Scientist: Which surface of the target does this binder cover?

Colleague: It lies along an exposed helix and reaches the neighbouring strands and loops, a surface that mixes hydrophobic side chains with charged ones. The target is the UPF0102 protein GX755_04720 from Bacillota, and the binder is a helical minibinder of 87 residues. All the structures and binding effects discussed here are computed, and none is measured.

Scientist: The target sequence is: MKDKMKDKRKQTGQLGEEIALAYLLDQGYRLLTRNYQCSLGEVDLIVAKQDTLVFVEVRTRHGVRYGSPEESVSRTKRDRVRRVAQYYLKSYSNKDVPIRFDVVGIALGSQNEVVKLNHIQGAF

The starting binder is: MSEEEEKRYRIQRRLDIASKILEREGRKIWEEAKKAGYSYLKVIQKFAELRNEFVELVSDELLDNEEEAAKVFEKILMAFMARLRSQ

Modelled complex:
């Protein structure tokens, strides 16, 4: 191996984000930005569908039986994502655009196969 | 005329070549899905894996043009998924 797998095991979240993105695109969403970062925090995906701007948190886990539901995003994380959304909107032409905060939960099996995907619209 | 314009022209040519490769590989996934009866989630995962390969294929050429690469990828994804829906 040219390097110690490059710690590819830590790419579980990256795989989950790719799966979530492919799913959202298939559902008619349009990608605006990935991995948006600002001084207030980060958001995994920013997408749009029709006139709604959607900020998406992607949660990826192995073994669904031990994982928390994808609905359990901490209050601190929710507040941070809301602040990041406000910052993103400073550069957006329509500050009255409807916005929504979604969670996509992905469960992977032991061989990284997707066993479950749950898209919670308006999760917070 | 400028060096920046020439660089962007070369990048666009590389993106065109990469998009043809992705269309071919996406068609292979579509044919496998039809023959093997892939579930929806398995098709989505195969496409996500194809995107990872695409990013690796073109990233040496497109480090400063991520937005252009994203646009190409999205167009290919949408075309690929449309073919799957039509059977």
């Amino acid at each position: 191996m040219k390097d110690k797998m490059k710690d590819k095991r830590k790419q579980t979240g990256q795989l989950g984000e790719e799966i979530a993105l492919a799913y959202l695109l298939d559902q008619g969403y349009r990608l605006l930005t990935r991995n948006y970062q600002c001084s207030l925090g980060e958001v995994d995906l920013i997408v749009a569908k029709q006139d709604t701007l959607v900020f998406v948190e992607v949660r990826t886990r192995h073994g669904v039986r031990y994982g928390s539901p994808e609905e359990s995003v901490s209050r601190t994380k929710r507040d941070r994502v809301r602040r990041v959304a406000q910052y993103y909107l400073k550069s957006y032409s329509n500050k009255d655009v409807p916005i929504r905060f979604d969670v996509v939960g992905i469960a992977l099996g032991s061989q990284n196969e997707v066993v479950k995907l749950n898209h919670i619209q308006g999760a917070f | 005329m400028s060096e920046e314009e020439e660089k962007r022209y070369r990048i666009q040519r590389r993106l065109d070549i990469a998009s043809k490769i992705l269309e071919r590989e996406g068609r292979k996934i579509w044919e496998e899905a039809k023959k093997a009866g892939y579930s929806y989630l398995k098709v989505i995962q195969k496409f996500a894996e194809l995107r990872n390969e695409f990013v690796e294929l073109v990233s040496d050429e497109l480090l400063d043009n991520e937005e252009e690469a994203a646009k190409v990828f999205e167009k290919i994804l949408m075309a690929f998924m449309a073919r799957l829906r039509s059977q």

Each round mutates the parent sequence, meaning the best binder so far. What does A48L do?

Colleague: It is predicted to weaken binding greatly. Ala48, in the binder's second helix, rests against the target's Glu18 and Ile19. With leucine there, the binder has no reliable placement, which suggests that the helices sit too close for a larger side chain.

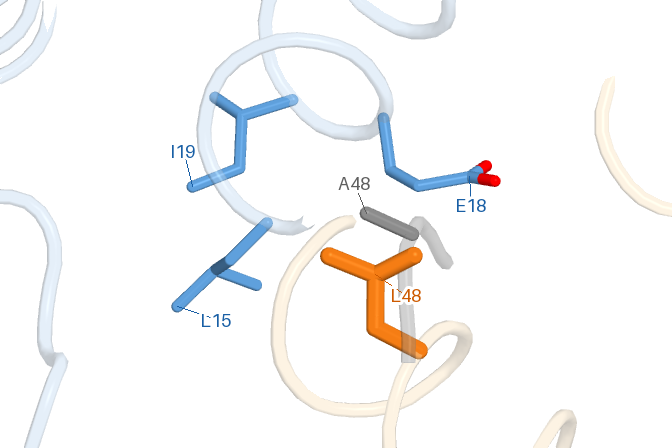
A48L is shown with the old side chain in gray, the new one in orange, and target residues Leu15, Glu18 and Ile19 in blue. The close-ups each come from a single predicted structure, whose polar contacts are dashed; a bond that most other predictions lack is treated as absent in the text.

Scientist: What about M78R, in the third helix?

Colleague: That is predicted to strengthen binding. The binder's Met78 has no lasting contact with the target, whereas arginine hydrogen bonds to the backbone of target Leu25 and Tyr29. Its long side chain ends in hydrogen bond donors, which probably suit exposed carbonyl oxygens there. M78R joins the parent sequence.

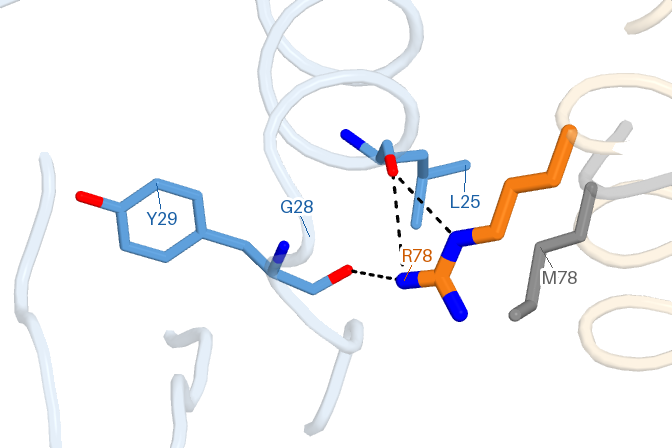
M78R is shown with target residues Leu25, Gly28 and Tyr29.

Scientist: And E74F, one helical turn away?

Colleague: Predicted binding is much weaker. Phenylalanine lies against target Leu25, as the glutamate does, but binder Arg78 loses its backbone hydrogen bonds and binder Arg51 leaves target Leu21. The ring seems to disturb the surrounding interface without finding a new partner.

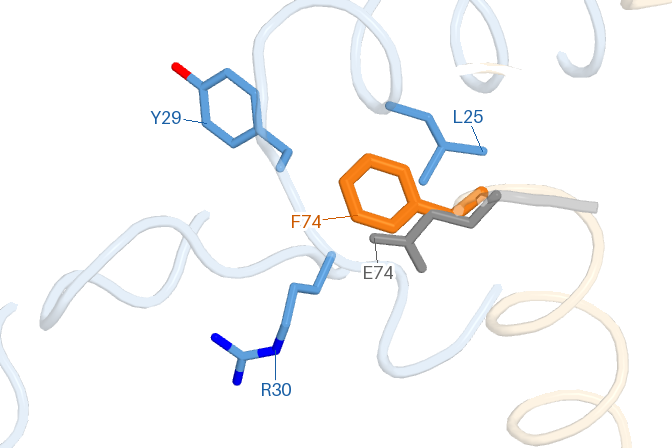
E74F appears beside target residues Leu25, Tyr29 and Arg30.

Scientist: How does A48M fare?

Colleague: The modelled interaction gets far weaker. The binder adopts a different pose, in which methionine makes no consistent contact to replace alanine's packing on target Glu18 and Ile19. Even a flexible side chain appears too large here.

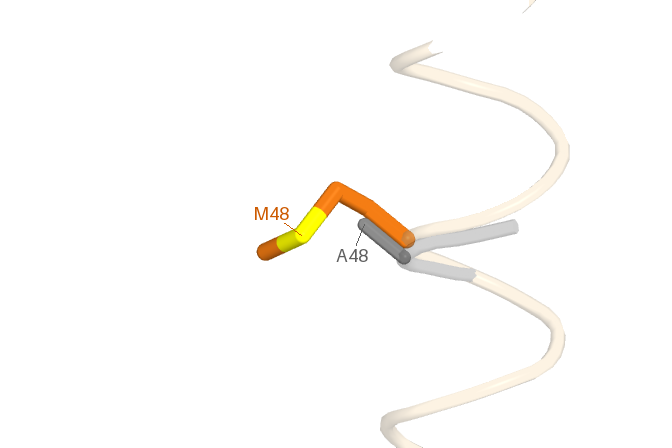
A48M is shown with the old binder laid onto the new pose.

Scientist: What does A48L do now that the parent sequence carries M78R?

Colleague: It is again expected to hurt badly. Alanine's fit against target Glu18 and Ile19 gives way to an uncertain pose, so the hydrogen bonds from binder Arg78 apparently cannot offset the extra bulk.

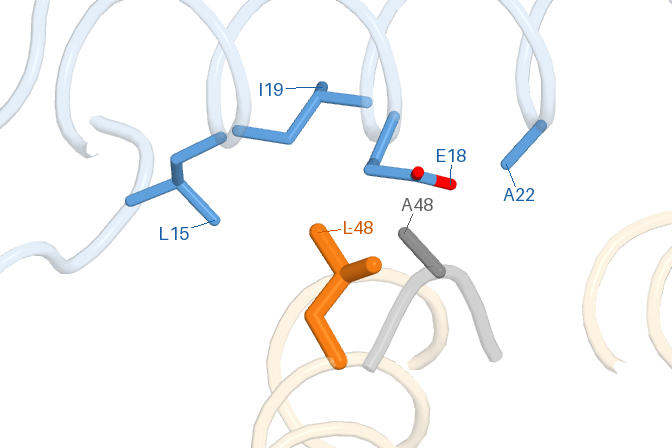
A48L is shown among target residues Leu15, Glu18, Ile19 and Ala22.

Scientist: The next round is Q45Y, in the second helix. What happens?

Colleague: This variant is predicted to bind much worse. Binder Gln45 touches target Ile19, Glu113 and Val114, and hydrogen bonds to the backbone of Asn112 and Val114. Tyrosine still finds packing, on target Leu15, Ile19, Asn112 and Val114, but the hydrogen bonds disappear, and binder Ile44 leaves target Asp26. Packing is probably a poor substitute for an amide matched to that backbone.

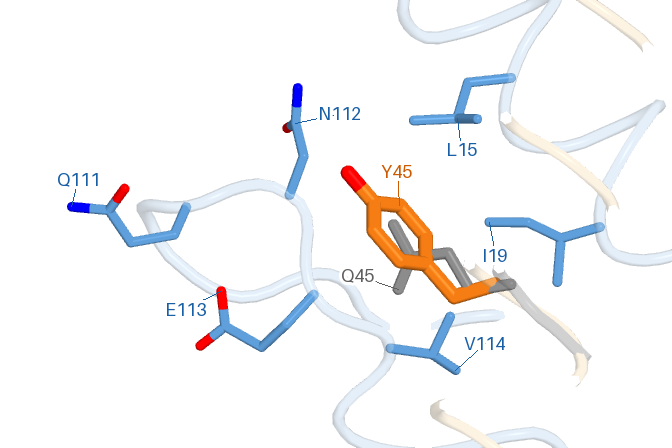
Q45Y appears with target Leu15, Ile19 and the stretch from Gln111 to Val114.

Scientist: And Y40R, earlier in the same helix?

Colleague: It is predicted to weaken binding sharply. Binder Tyr40 lies against target Tyr23 and Asp26 and hydrogen bonds to Asp26 and Gln27. Arginine trades all this for a salt bridge to Asp26. Binder Glu66 gains a salt bridge to target Arg34, while binder Leu41 loses target Lys116. The charge pairs seem unable to repay what the ring and hydroxyl provide.

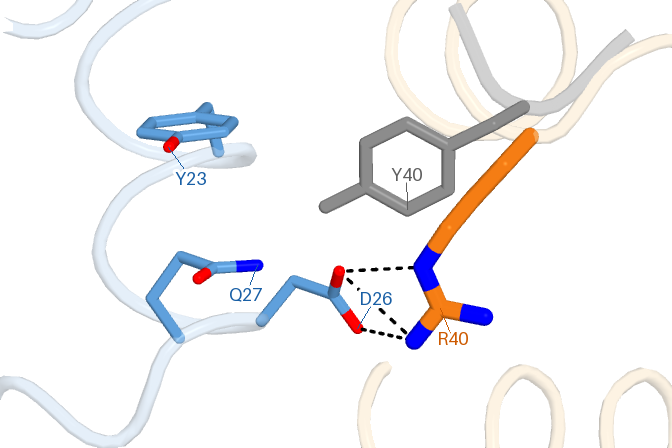
Y40R is shown with target residues Tyr23, Asp26 and Gln27.

Scientist: What about Y40D?

Colleague: Predicted binding falls steeply. No dependable pose emerges once tyrosine's packing and hydrogen bonds are removed. Aspartate is short and would bring a negative charge near target Asp26, which may add repulsion.

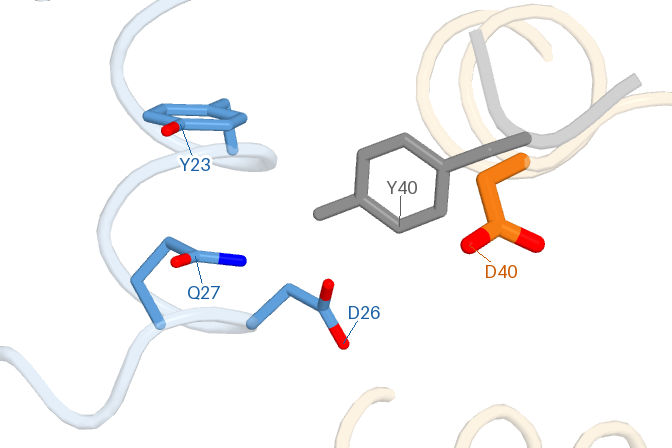
Y40D appears beside target residues Tyr23, Asp26 and Gln27.

Scientist: How does F73Y, in the third helix, compare?

Colleague: Predicted binding is essentially unchanged. Either ring rests on target Leu25, so the added hydroxyl seems tolerated. Binder Glu74 gains a hydrogen bond to the backbone of target Leu31 without evident benefit, and the parent sequence keeps phenylalanine.

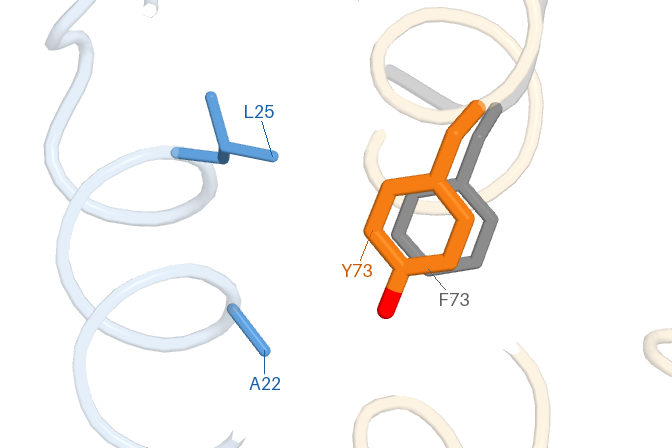
F73Y is shown with target residues Ala22 and Leu25.

Scientist: What does R78Y do?

Colleague: It is expected to hurt considerably. Arginine's hydrogen bonds to the backbone of target Leu25 and Tyr29 are gone, and tyrosine only grazes Leu25. Its rigid ring probably cannot put a donor where the flexible arginine can.

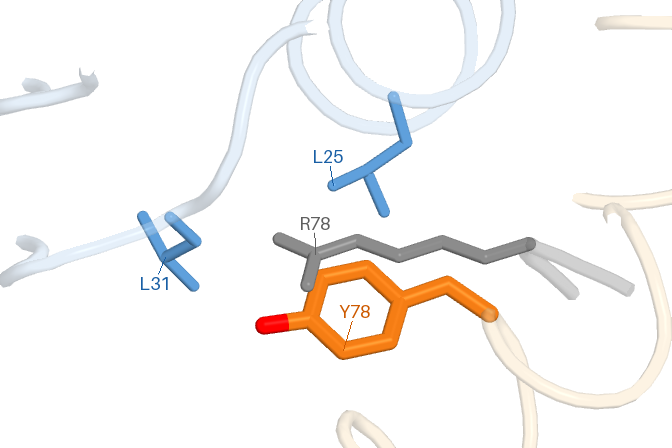
R78Y is shown with target Leu25 and Leu31, the old binder laid onto the new pose.

Scientist: And R51F, in the second helix?

Colleague: The modelled interaction gets much weaker. Binder Arg51 forms a salt bridge with target Glu18 and touches Leu21, although it sits near the like charge of target Arg34. Phenylalanine settles on target Ala22 and Leu25 instead, and the pose shifts. Binder Leu41, Glu74 and Leu77 lose their packing on target Leu117, Leu25 and Ala22, respectively. The salt bridge may help hold the binder in register.

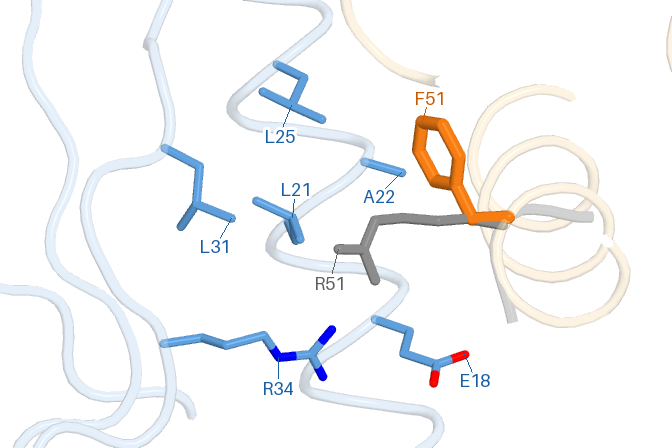
R51F appears among target residues Glu18, Leu21, Ala22, Leu25, Leu31 and Arg34.

Scientist: What comes of L77K?

Colleague: The design is predicted to bind far worse. Leu77, in the binder's third helix, covers target Ala22 and Leu25, and with lysine the complex has no convincing arrangement. Burying a charge against those nonpolar side chains is the likely cost.

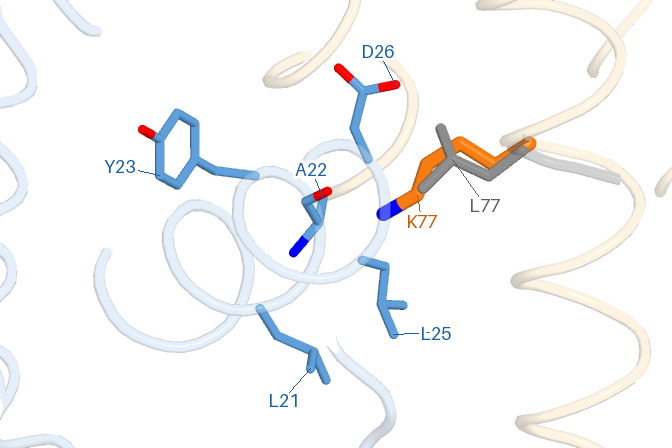
L77K is shown with target Leu21, Ala22, Tyr23, Leu25 and Asp26, the variant laid onto the earlier design's pose.

Scientist: How about L41H, in the second helix?

Colleague: It is predicted to weaken binding markedly. Binder Leu41 nestles against target Val114, Lys116 and Leu117. Histidine keeps Val114 and Leu117 but loses Lys116. A flat, polar ring presumably fits this largely hydrophobic patch less well, though the contacts change little for so large an effect.

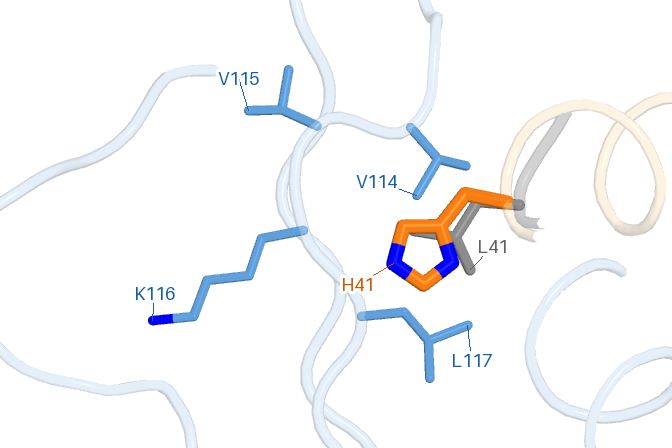
L41H is shown with target residues Val114, Val115, Lys116 and Leu117.

Scientist: And L41Q?

Colleague: Predicted binding is far weaker here too. Leucine's packing on the target's strand region is lost, and the binder cannot be placed with confidence. Glutamine is roughly leucine's size, so together with histidine it points to a need for a nonpolar side chain.

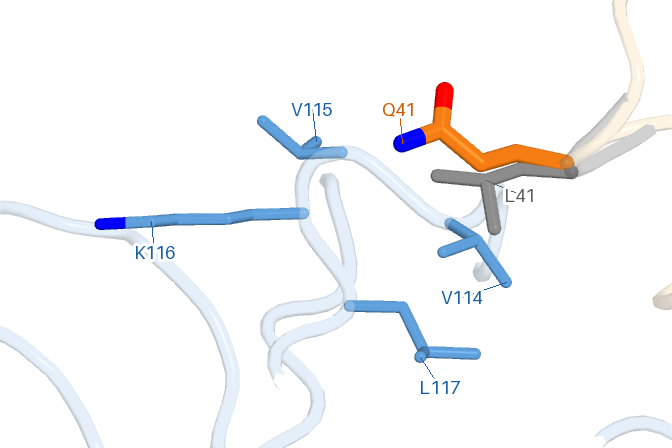
L41Q appears beside the target stretch from Val114 to Leu117.

Scientist: What happens with Y40M?

Colleague: That mutation is expected to hurt greatly, and it leaves no trustworthy pose. Methionine is hydrophobic, but it lacks the ring that meets target Tyr23 and the hydroxyl suited to Asp26 and Gln27. Taken with arginine and aspartate, it suggests that this site depends on tyrosine's combination of the two.

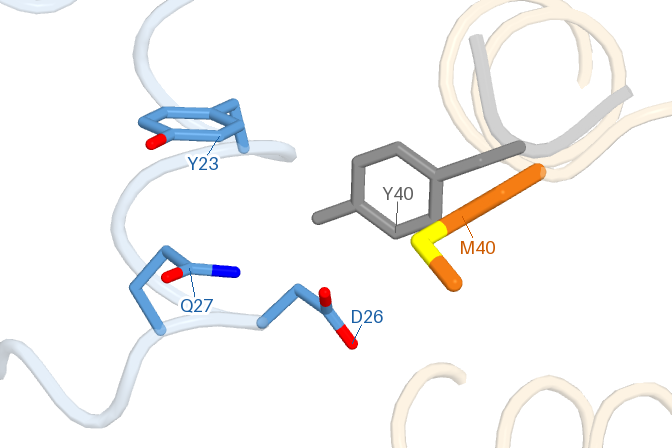
Y40M is shown with target residues Tyr23, Asp26 and Gln27.

Scientist: What about F73L?

Colleague: The modelled interaction weakens substantially. Unlike phenylalanine, leucine fails to stay in touch with target Leu25. Binder Leu77 also loses target Ala22, and binder Arg78 loses its backbone hydrogen bonds, although binder Arg85 gains packing and a backbone hydrogen bond at target Asp26. Since tyrosine is tolerated, the reach of an aromatic ring probably matters.

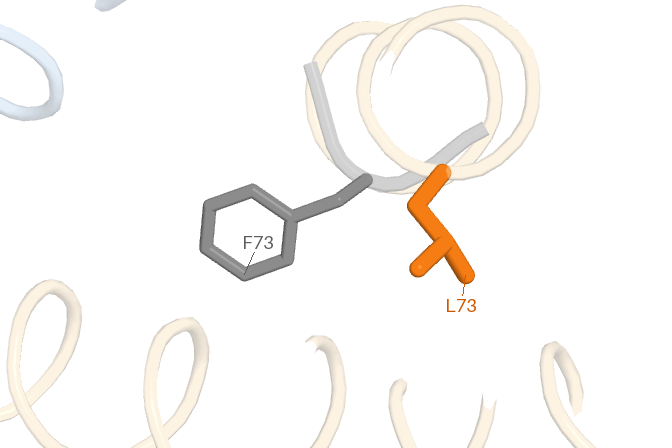
F73L is shown with the old binder laid onto the new pose.

Scientist: How does E74Q fare?

Colleague: It is predicted to strengthen binding greatly. Glutamine keeps glutamate's packing on target Leu25 and adds hydrogen bonds to the backbone of Leu25 and Tyr29. Binder Arg78 gives up those partners and moves to target Asp26, resting against it and bonding to its backbone. The likely reason is that an amide can donate hydrogen bonds to carbonyls, which neither a charged glutamate nor phenylalanine can do with its side chain. E74Q enters the parent sequence.

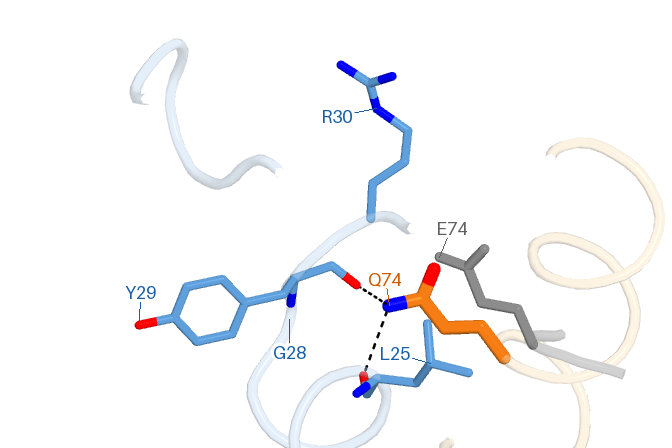
E74Q appears with target residues Leu25, Gly28, Tyr29 and Arg30.

Scientist: And L63G?

Colleague: Predicted binding stays about the same. Position 63 lies in a binder loop, where neither leucine nor glycine keeps contact with the target. The mutation is not carried forward.

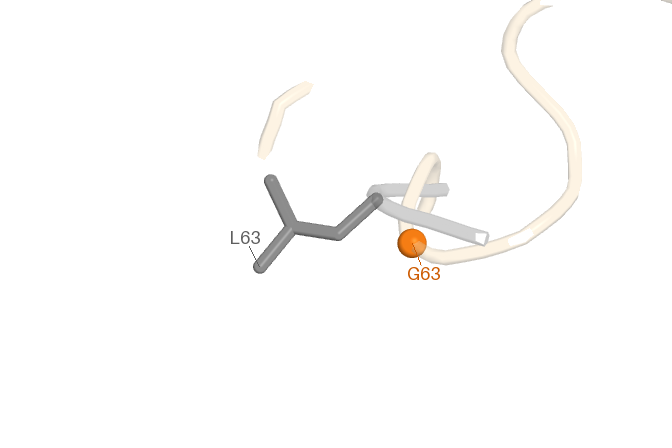
L63G is shown in close-up.

Scientist: Which design is best overall?

Colleague: The one carrying E74Q+M78R, which is predicted to bind far better than the start and has a confidently modelled interface.

Its sequence is: MSEEEEKRYRIQRRLDIASKILEREGRKIWEEAKKAGYSYLKVIQKFAELRNEFVELVSDELLDNEEEAAKVFQKILRAFMARLRSQ

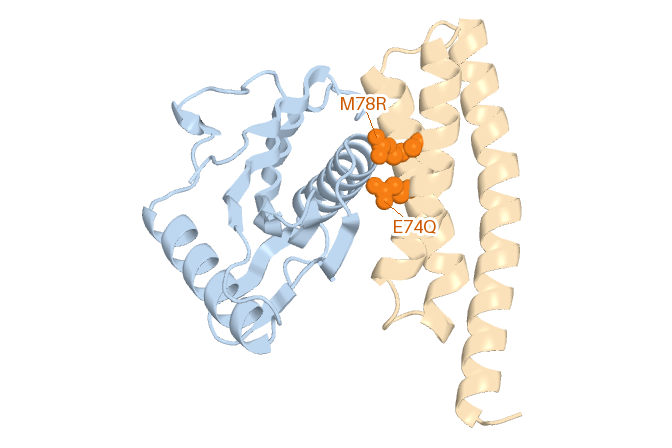
The whole final complex shows the target in pale blue, the binder in pale orange and the E74Q+M78R side chains as orange spheres.

Scientist: So what does this target want from a binder?

Colleague: Along the binder's second helix, the predictions favor tyrosine at 40 for target Tyr23, Asp26 and Gln27, a nonpolar leucine at 41 for the patch around target Val114 and Leu117, and glutamine at 45 for the nearby loop backbone. They also favor a small alanine at 48 and arginine at 51, paired with target Glu18.

Along the third helix, they favor an aromatic ring at 73 and leucine at 77 around target Leu25, with hydrogen bond donors, glutamine at 74 and arginine at 78, facing the backbone of target Leu25, Asp26 and Tyr29. Binder Ile44, Glu66, Ala70 and Met81 also touch the target, but no mutation tests their preferences.

The predictions argue against bulk at 48, polar side chains at 41 or 77, losing the ring at 40 or 73, and replacing the polar side chains at 45, 51, 74 or 78 with aromatic ones. The modelled gains come from keeping the existing packing while offering donors to the target's exposed backbone.